Client: My target is an ADP-ribosyl cyclase from Eubacteriales, possibly just one domain of it. The site is a mostly helical surface with adjoining loops, and the binder is a nanobody.

Target sequence: MKVGDYSKMASYFDTSSPVDSAVFWSGNKEGAAVYANSVGGTIMEQTPGGQVFDNWRGLQGMYPEWDMGITPQKPIWTALSSQYAEGASGNVTYAVKEGYANPKSVWKTVEFPILKDLQDDGIVTNITTHVIKE

Starting nanobody: QVQLQESGGGLVQPGGSLRLSCAASGFSSRPRRESWVRQAPGKGLEVVSDINNEDGKTYYADSVRGRFTISRDNAKNTLYLQMNSLKPEDTAVYYCAKSYSEYAFFLFRYRGPGTQVTVSS

A model of the two together, with the target as the first chain:
Amino acid sequence: MKVGDYSKMASYFDTSSPVDSAVFWSGNKEGAAVYANSVGGTIMEQTPGGQVFDNWRGLQGMYPEWDMGITPQKPIWTALSSQYAEGASGNVTYAVKEGYANPKSVWKTVEFPILKDLQDDGIVTNITTHVIKE
Amino acid sequence: QVQLQESGGGLVQPGGSLRLSCAASGFSSRPRRESWVRQAPGKGLEVVSDINNEDGKTYYADSVRGRFTISRDNAKNTLYLQMNSLKPEDTAVYYCAKSYSEYAFFLFRYRGPGTQVTVSS
């Protein structure tokens, strides 16, 4: 499957976020969701597109041209994560489980590099870390 | 600030050719993907062509494959779309779009104002 095919599939997932609201996470999705709710933010899995991803079988029925049987879920997850990062603006937060360390995490390899580029362009104003102690 | 400006659109007869240009400035890092996207009247956005700056590979929509060629001039920081054998269904506003994501470009955060291409007798 070509890169354009993954991008076309990702375009059916609305992962947009209001300014100052995007929360990224590693190690503890539920804790990150609780944190995001408490500050009026969102994690990708709370966006309309993130919600649709959990209903993958229904999605295959609606868009048979996507060849879901060949497309690994990991490339779609990576595309959604990069799209979520590129759509972020203002202050963003990385909510990470205390003691989490993974140099191959989607955060380190995909999301943070994009957010840093957006910060250098003035779109993202600050990238804050929130430690999840639970 | 990032600025993108398309040019080269216009009115052309079926079978004719146009070359679109996109001048870019203000990126702090090199975008990973650069795309031409079009919107025909009453339609959604369609990615027409795209180049991956990490490996040089190109993408073309089936509707334009063999007729359109994407290229870039790195010295001028300009993206091009050579459009040959134009058809009435190619009529659209054409946008230049760039992304720091290698995989997603549907948000089109960095997108120019577009240039109109009209293919009509």

How do they meet?

Consultant: Every structure and binding effect here is computed, not measured. Numbering runs sequentially along each chain, with no antibody scheme. The nanobody's CDR1 loop faces the target's acidic Asp117, Asp120 and Asp121. CDR3 reaches from that patch, across target Glu86 and Gln83, to Ser7 and Ser11. We compare each variant with the working design, the best so far.

Client: Is S29N with Y100N a gain or a loss for binding?

Consultant: A large predicted loss. In the starting binder, Ser29 hydrogen-bonds to target Asp117, while Tyr100 lies against target Asp117 and Leu118 and bonds to Asp121. The variant has no reliable placement. Asparagine probably cannot replace the ring's broad surface, though either substitution could be responsible.

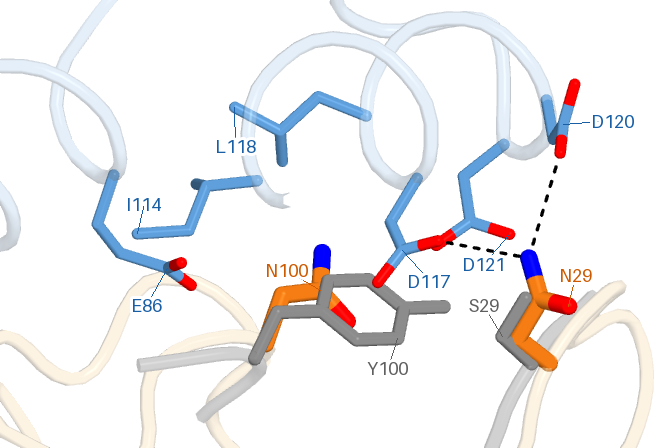
Y100N and S29N near target Asp117, Leu118 and Asp121, with old side chains gray, new ones orange and target residues blue. Only one of the repeated predictions is pictured each time, with dashes for its possible hydrogen bonds; the discussion ignores those that don't recur across predictions.

Client: Is R33E with Y110S likely to hurt the interaction?

Consultant: Yes, the prediction is far worse. Binder Arg33 in CDR1 has no stable contact, but Tyr110 in CDR3 touches target Leu118 and hydrogen-bonds to Asp121. No convincing complex emerges. Serine may leave a gap, or the charge reversal may disturb CDR1.

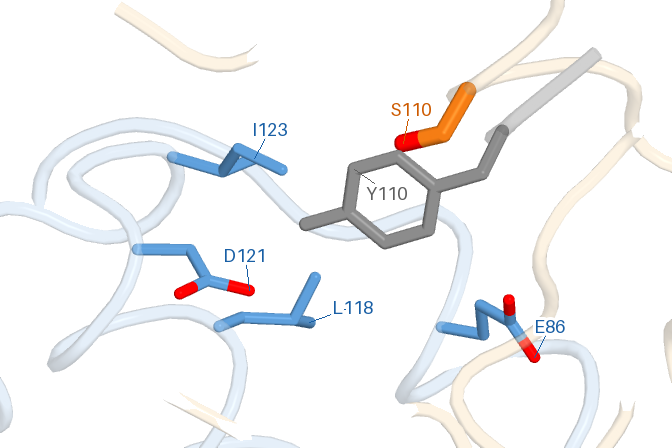
Y110S beside target Leu118, Asp121 and Ile123.

Client: Does binding rise after Y100K and F106T?

Consultant: No, predicted binding falls sharply. CDR3 gives up the Tyr100 ring over target Leu118 and the Phe106 ring against target Ser11, and its placement becomes uncertain. Lysine's positive charge seems insufficient compensation, even among acidic residues.

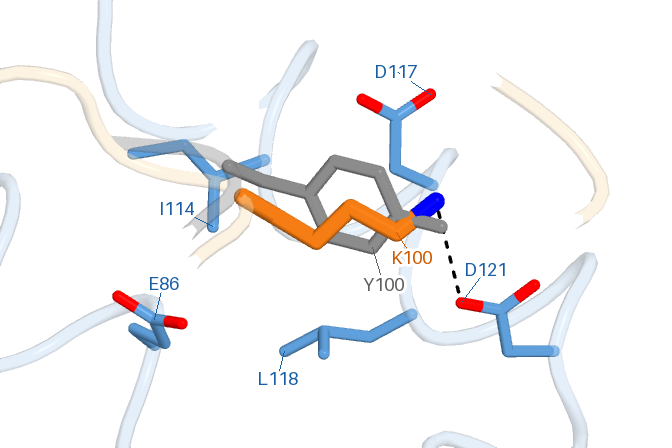
Y100K among target Glu86, Asp117, Leu118 and Asp121.

Client: Is Y100R with Y103V a gain or a loss?

Consultant: A heavy loss, as modelled. Besides Tyr100, the binder loses Tyr103, which rests on target Thr78 and Ala79. Valine has less reach and arginine is more flexible than tyrosine, which may explain why no dependable arrangement appears.

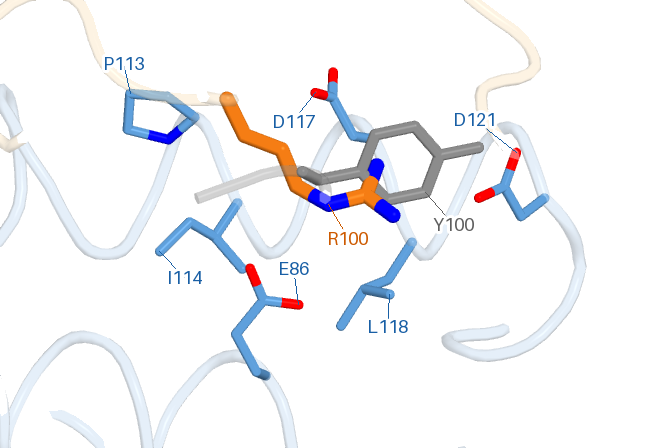
Y100R near target Ile114, Asp117, Leu118 and Asp121.

Client: Is L107R likely to hurt?

Consultant: No, it is predicted to help. Binder Leu107 in CDR3 touches target Gln83. Arginine keeps that contact and adds hydrogen bonds to the backbone of target Ser11 and Phe13, although binder Ala104 leaves Gln83. A long side chain with a hydrogen-donating tip seems to suit this polar edge. L107R enters the working design.

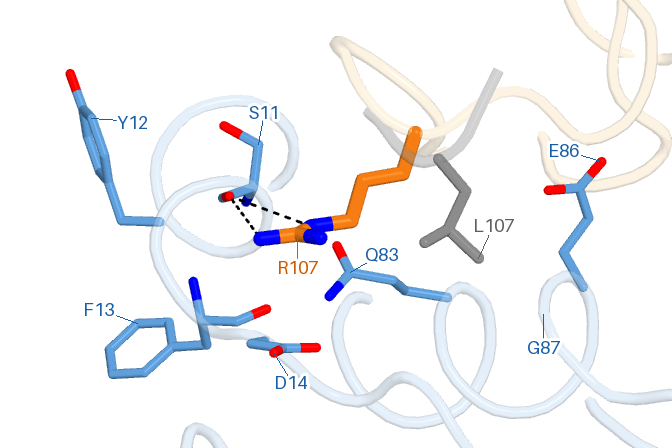
L107R beside target Ser11, Phe13, Asp14 and Gln83.

Client: Does binding rise after A104P?

Consultant: No, computed binding falls. Neither residue holds a steady target contact here, but neighbors move: binder Tyr103 loses its backbone hydrogen bond to target Ser7, and Phe105 trades target Lys8 for Gln83. Proline's constrained backbone probably reshapes CDR3.

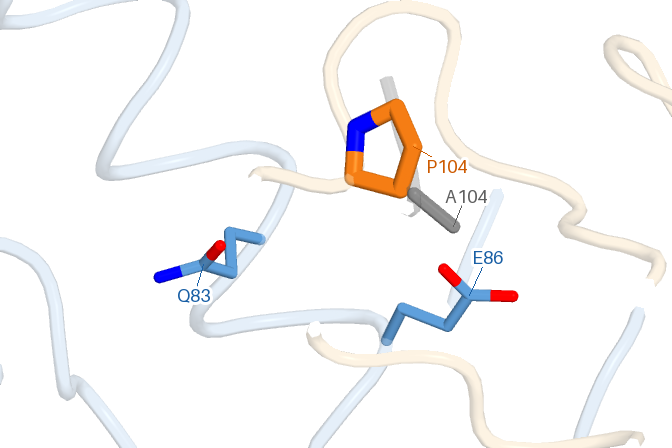
A104P near target Gln83 and Glu86.

Client: Would you call S28Y with Y103T a gain or a loss?

Consultant: A large loss in the predictions. Binder Ser28 hydrogen-bonds to target Asp121 and the Asp120 backbone, while Tyr103 covers target Val3, Thr78, Ala79 and Ser82. The variant cannot be placed confidently, so crowding in CDR1 and lost packing in CDR3 are both plausible.

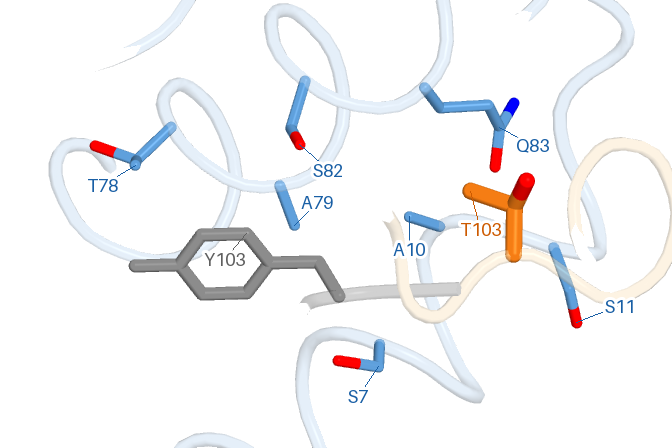
Y103T, with the variant laid onto the earlier design's pose, near target Thr78, Ala79 and Ser82.

Client: Are S29G and Y100M likely to hurt?

Consultant: Yes, they are expected to hurt badly. Glycine removes the hydroxyl that bonds to target Asp117. Methionine is hydrophobic but cannot reproduce tyrosine's bond to target Asp121. No trustworthy pose results, as with the earlier Tyr100 replacements, though each has a companion substitution.

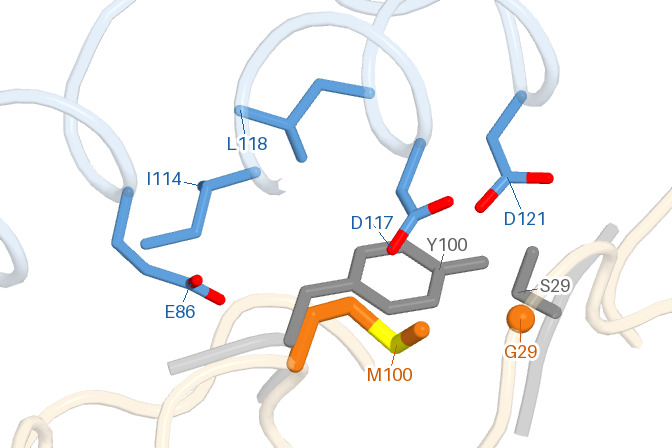
Y100M and S29G beside target Asp117, Leu118 and Asp121.

Client: Does F105I raise binding?

Consultant: No, modelled binding drops. Binder Phe105 leans on target Lys8, whereas isoleucine only grazes target Ser7. Its shorter reach may be the trouble in this pose, and new packing by binder Ala104 and Phe106 apparently does not compensate.

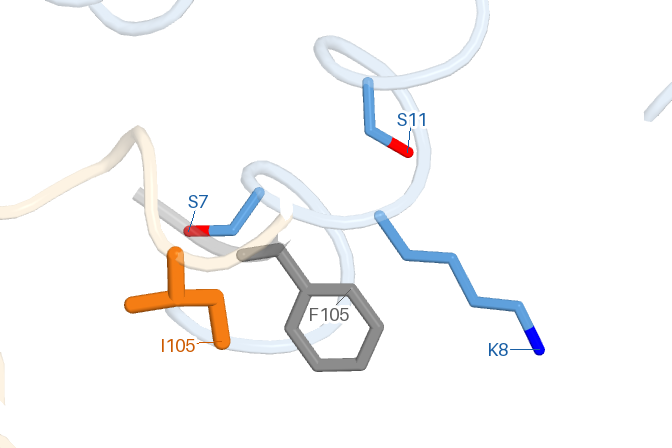
F105I near target Ser7, Lys8 and Ser11.

Client: Is F27G with K98H a gain or a loss?

Consultant: A predicted loss. Binder position 27 only brushes target Asp121 either way, and histidine drops Lys98's faint contact with target Glu86. However, binder Ser28 stops packing against target Asp120, and Ser29 loses its hydrogen bond to target Asp117. The replaced residues may support loop shape.

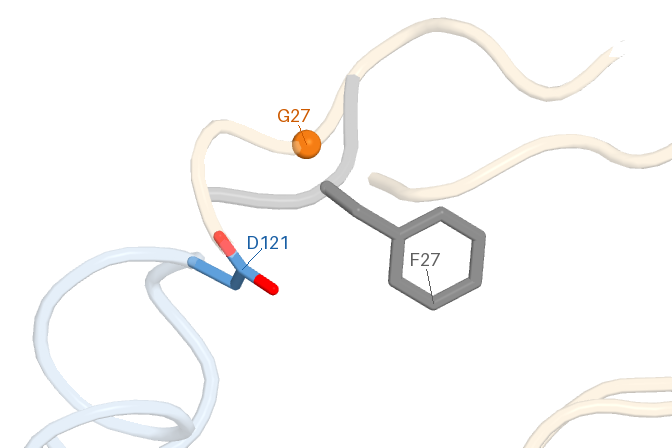
F27G beside target Asp121.

Client: Would E54D with R107K hurt the interaction?

Consultant: No, predicted binding stays about the same. Binder position 54 in CDR2 remains disengaged, and lysine preserves arginine's bonds to the backbone of target Ser11 and Phe13, suggesting it can do similar work. Binder Arg32 loses its salt bridge to target Asp117 without evident net cost. The working design stays.

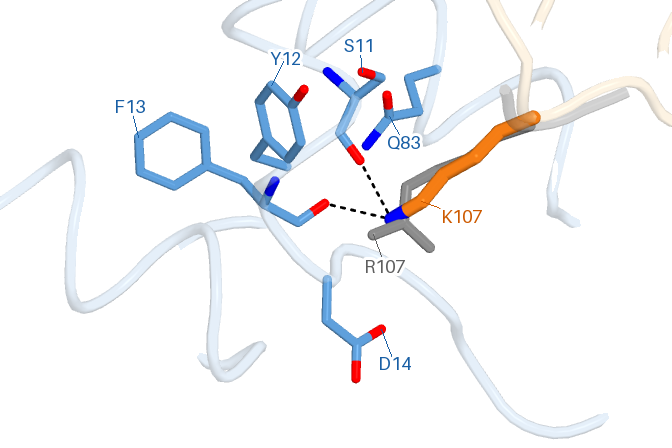
R107K near target Ser11, Phe13 and Gln83.

Client: Does binding rise with F106G and R109K?

Consultant: No, it is predicted to fall. Binder Arg109 hydrogen-bonds to the backbone of target Glu86, Gly87 and Ala88, while lysine merely rests against Glu86. Arginine's forked tip probably spans that stretch better. Glycine also gives up Phe106's contact with target Ser11, so the cause is not isolated.

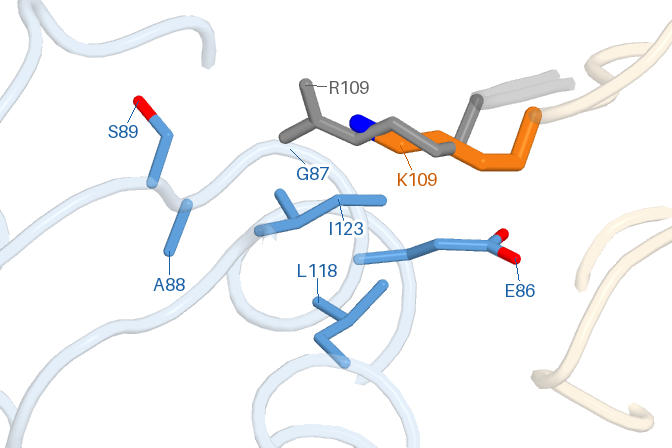
R109K beside target Glu86, Gly87, Ala88 and Ile123.

Client: And R32M with R109F, gain or loss?

Consultant: A computed loss. Methionine removes the CDR1 salt bridge to target Asp117. Phenylalanine lies against target Gln83, Glu86 and Gly87, but its ring cannot donate arginine's hydrogen bonds. Packing seems a poor exchange for these polar links.

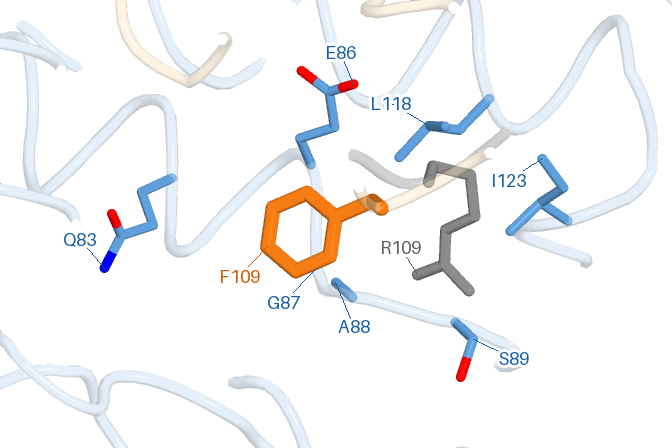
R109F near target Gln83, Glu86, Gly87 and Ala88.

Client: Is F106G with R107K likely to hurt?

Consultant: No, the modelled interaction is roughly unchanged. Glycine loses contact with target Ser11, and lysine only skims it. The contacts do not explain this tolerance, but it points toward R109K as the likelier cause of the earlier loss with F106G. Neither substitution is kept.

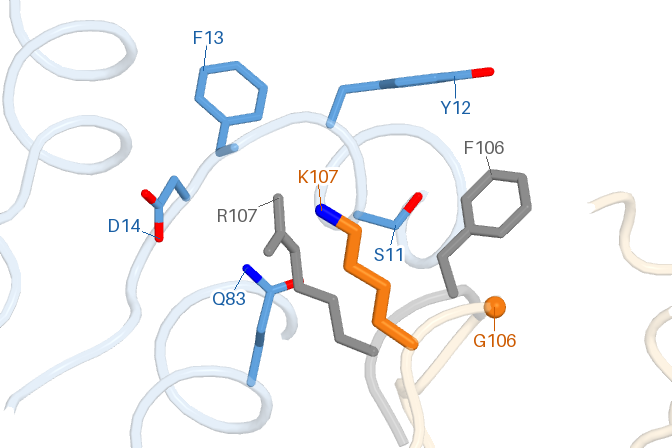
R107K and F106G beside target Ser11, Phe13 and Gln83.

Client: Does binding rise after A104P and Y110F?

Consultant: Yes, predicted binding rises. Binder Phe110 gives up tyrosine's hydrogen bond to target Asp121 but nestles against Glu86, Leu118 and Ile123. The pose shifts: Pro104 meets target Val3, Tyr100 reaches target Ile114, and binder Arg32 loses its salt bridge. Since proline alone is unfavorable, the benefit may come from phenylalanine's nonpolar fit or from the combination. Both join the working design.

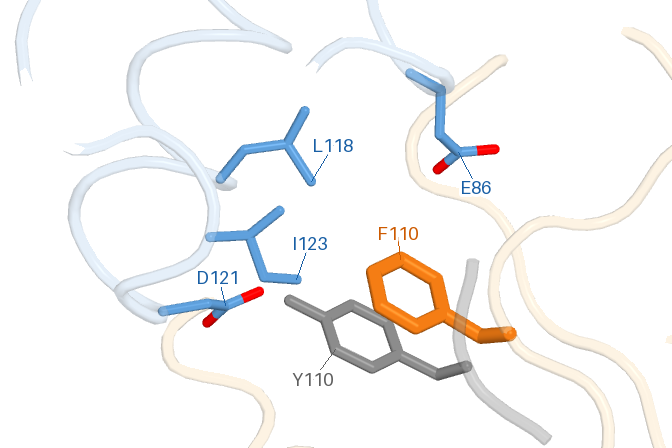
Y110F among target Glu86, Leu118, Asp121 and Ile123.

Client: Is S28K with F105I a gain or a loss?

Consultant: A predicted gain. Binder Lys28 loses serine's side-chain hydrogen bonds but lies along target Asp120 and Asp121, where positive charge should be welcome. Binder Phe105, by now against target Ala79, becomes an isoleucine touching Gln83, and the Arg32 salt bridge returns. F105I alone is unfavorable in the earlier pose, so either its new surroundings suit it or lysine outweighs its cost. Both are carried forward.

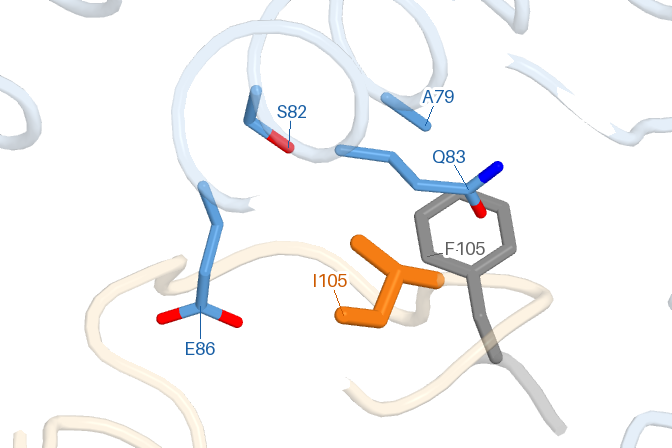
F105I, with the old binder laid onto the new pose, near target Ala79 and Gln83.

Client: Is Y103F likely to hurt?

Consultant: Yes, severely, according to the prediction. Binder Tyr103 sits against target Thr78, Ala79 and Val110. Phenylalanine keeps Thr78 and Ala79 but trades Val110 for target Val3, Ser7 and Ser82. The nanobody shifts, breaking contacts between its Leu45 and target Ser7, and its Tyr59 and target Val3. The hydroxyl may help set the pose, though no specific hydrogen bond explains why.

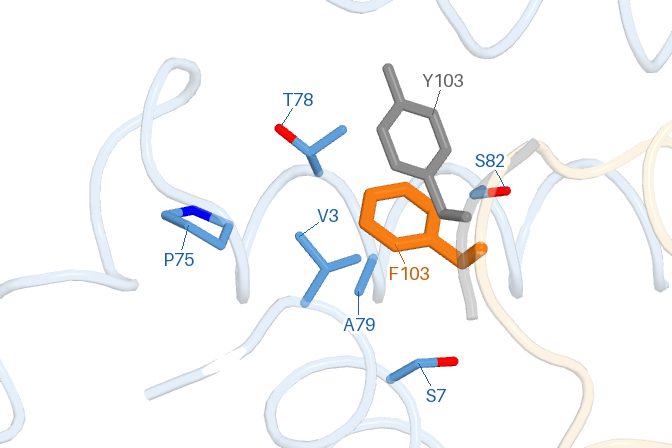
Y103F, with the old binder laid onto the new pose, near target Val3, Ser7, Thr78 and Ala79.

Client: Does binding rise with K28T and R107N?

Consultant: No, computed binding falls steeply. Binder Arg107 now forms a salt bridge with target Asp14 and bonds to the Ala10 backbone, whereas the shorter, neutral asparagine scarcely reaches target Gln83. Binder Thr28 makes serine-like hydrogen bonds to target Asp120 and Asp121, but the pose shifts. Removing positive charge near both acidic spots may be the cause.

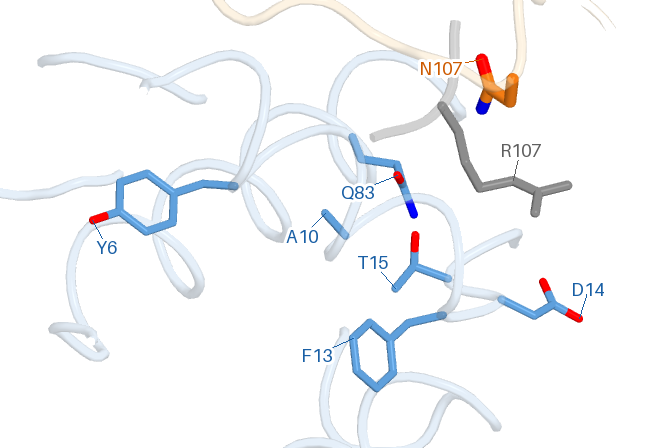
R107N beside target Ala10, Asp14 and Gln83.

Client: Which design comes out best overall?

Consultant: The one carrying S28K, A104P, F105I, L107R and Y110F. It is predicted to bind far better than the start, with a confidently modelled interface.

Final sequence: QVQLQESGGGLVQPGGSLRLSCAASGFKSRPRRESWVRQAPGKGLEVVSDINNEDGKTYYADSVRGRFTISRDNAKNTLYLQMNSLKPEDTAVYYCAKSYSEYPIFRFRFRGPGTQVTVSS

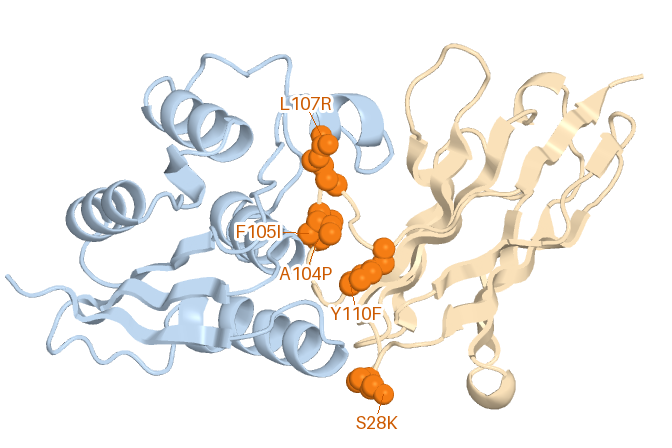
The whole final complex, with the target pale blue, the binder pale orange and side chains that differ from the start as orange spheres.

Client: So what does this target want from a binder?

Consultant: The predictions favor an aromatic CDR3 core. That means Tyr100 against target Ile114, Leu118 and Asp121, Phe110 against target Leu118 and Ile123, and Tyr103, hydroxyl included, against target Thr78 and Ala79. In the final pose, binder Phe106 also settles among target Met9, Phe13, Ile76 and Leu80, so its earlier tolerance of glycine may no longer hold. Binder Leu45, Val47 and Phe108 gather around target Tyr6.

Around that core, they favor long, positive side chains: Arg107 toward target Asp14, Arg109 along the target backbone from Glu86 to Ala88, and Lys28 and Arg32 at the target's acidic helix. The binder's small Ser29, Ser99 and Ser101 add hydrogen bonds to target Asp117, Glu86 and Ser82, respectively.

They argue against nonaromatic residues at binder positions 100, 103 and 110, phenylalanine at 103, a short neutral residue at 107, and replacing Arg109. Much of that evidence comes from paired substitutions, so it is firmest for Tyr103 and Arg107. Pro104 and Ile105 are favored only in combination, so judge them in the pose they would occupy.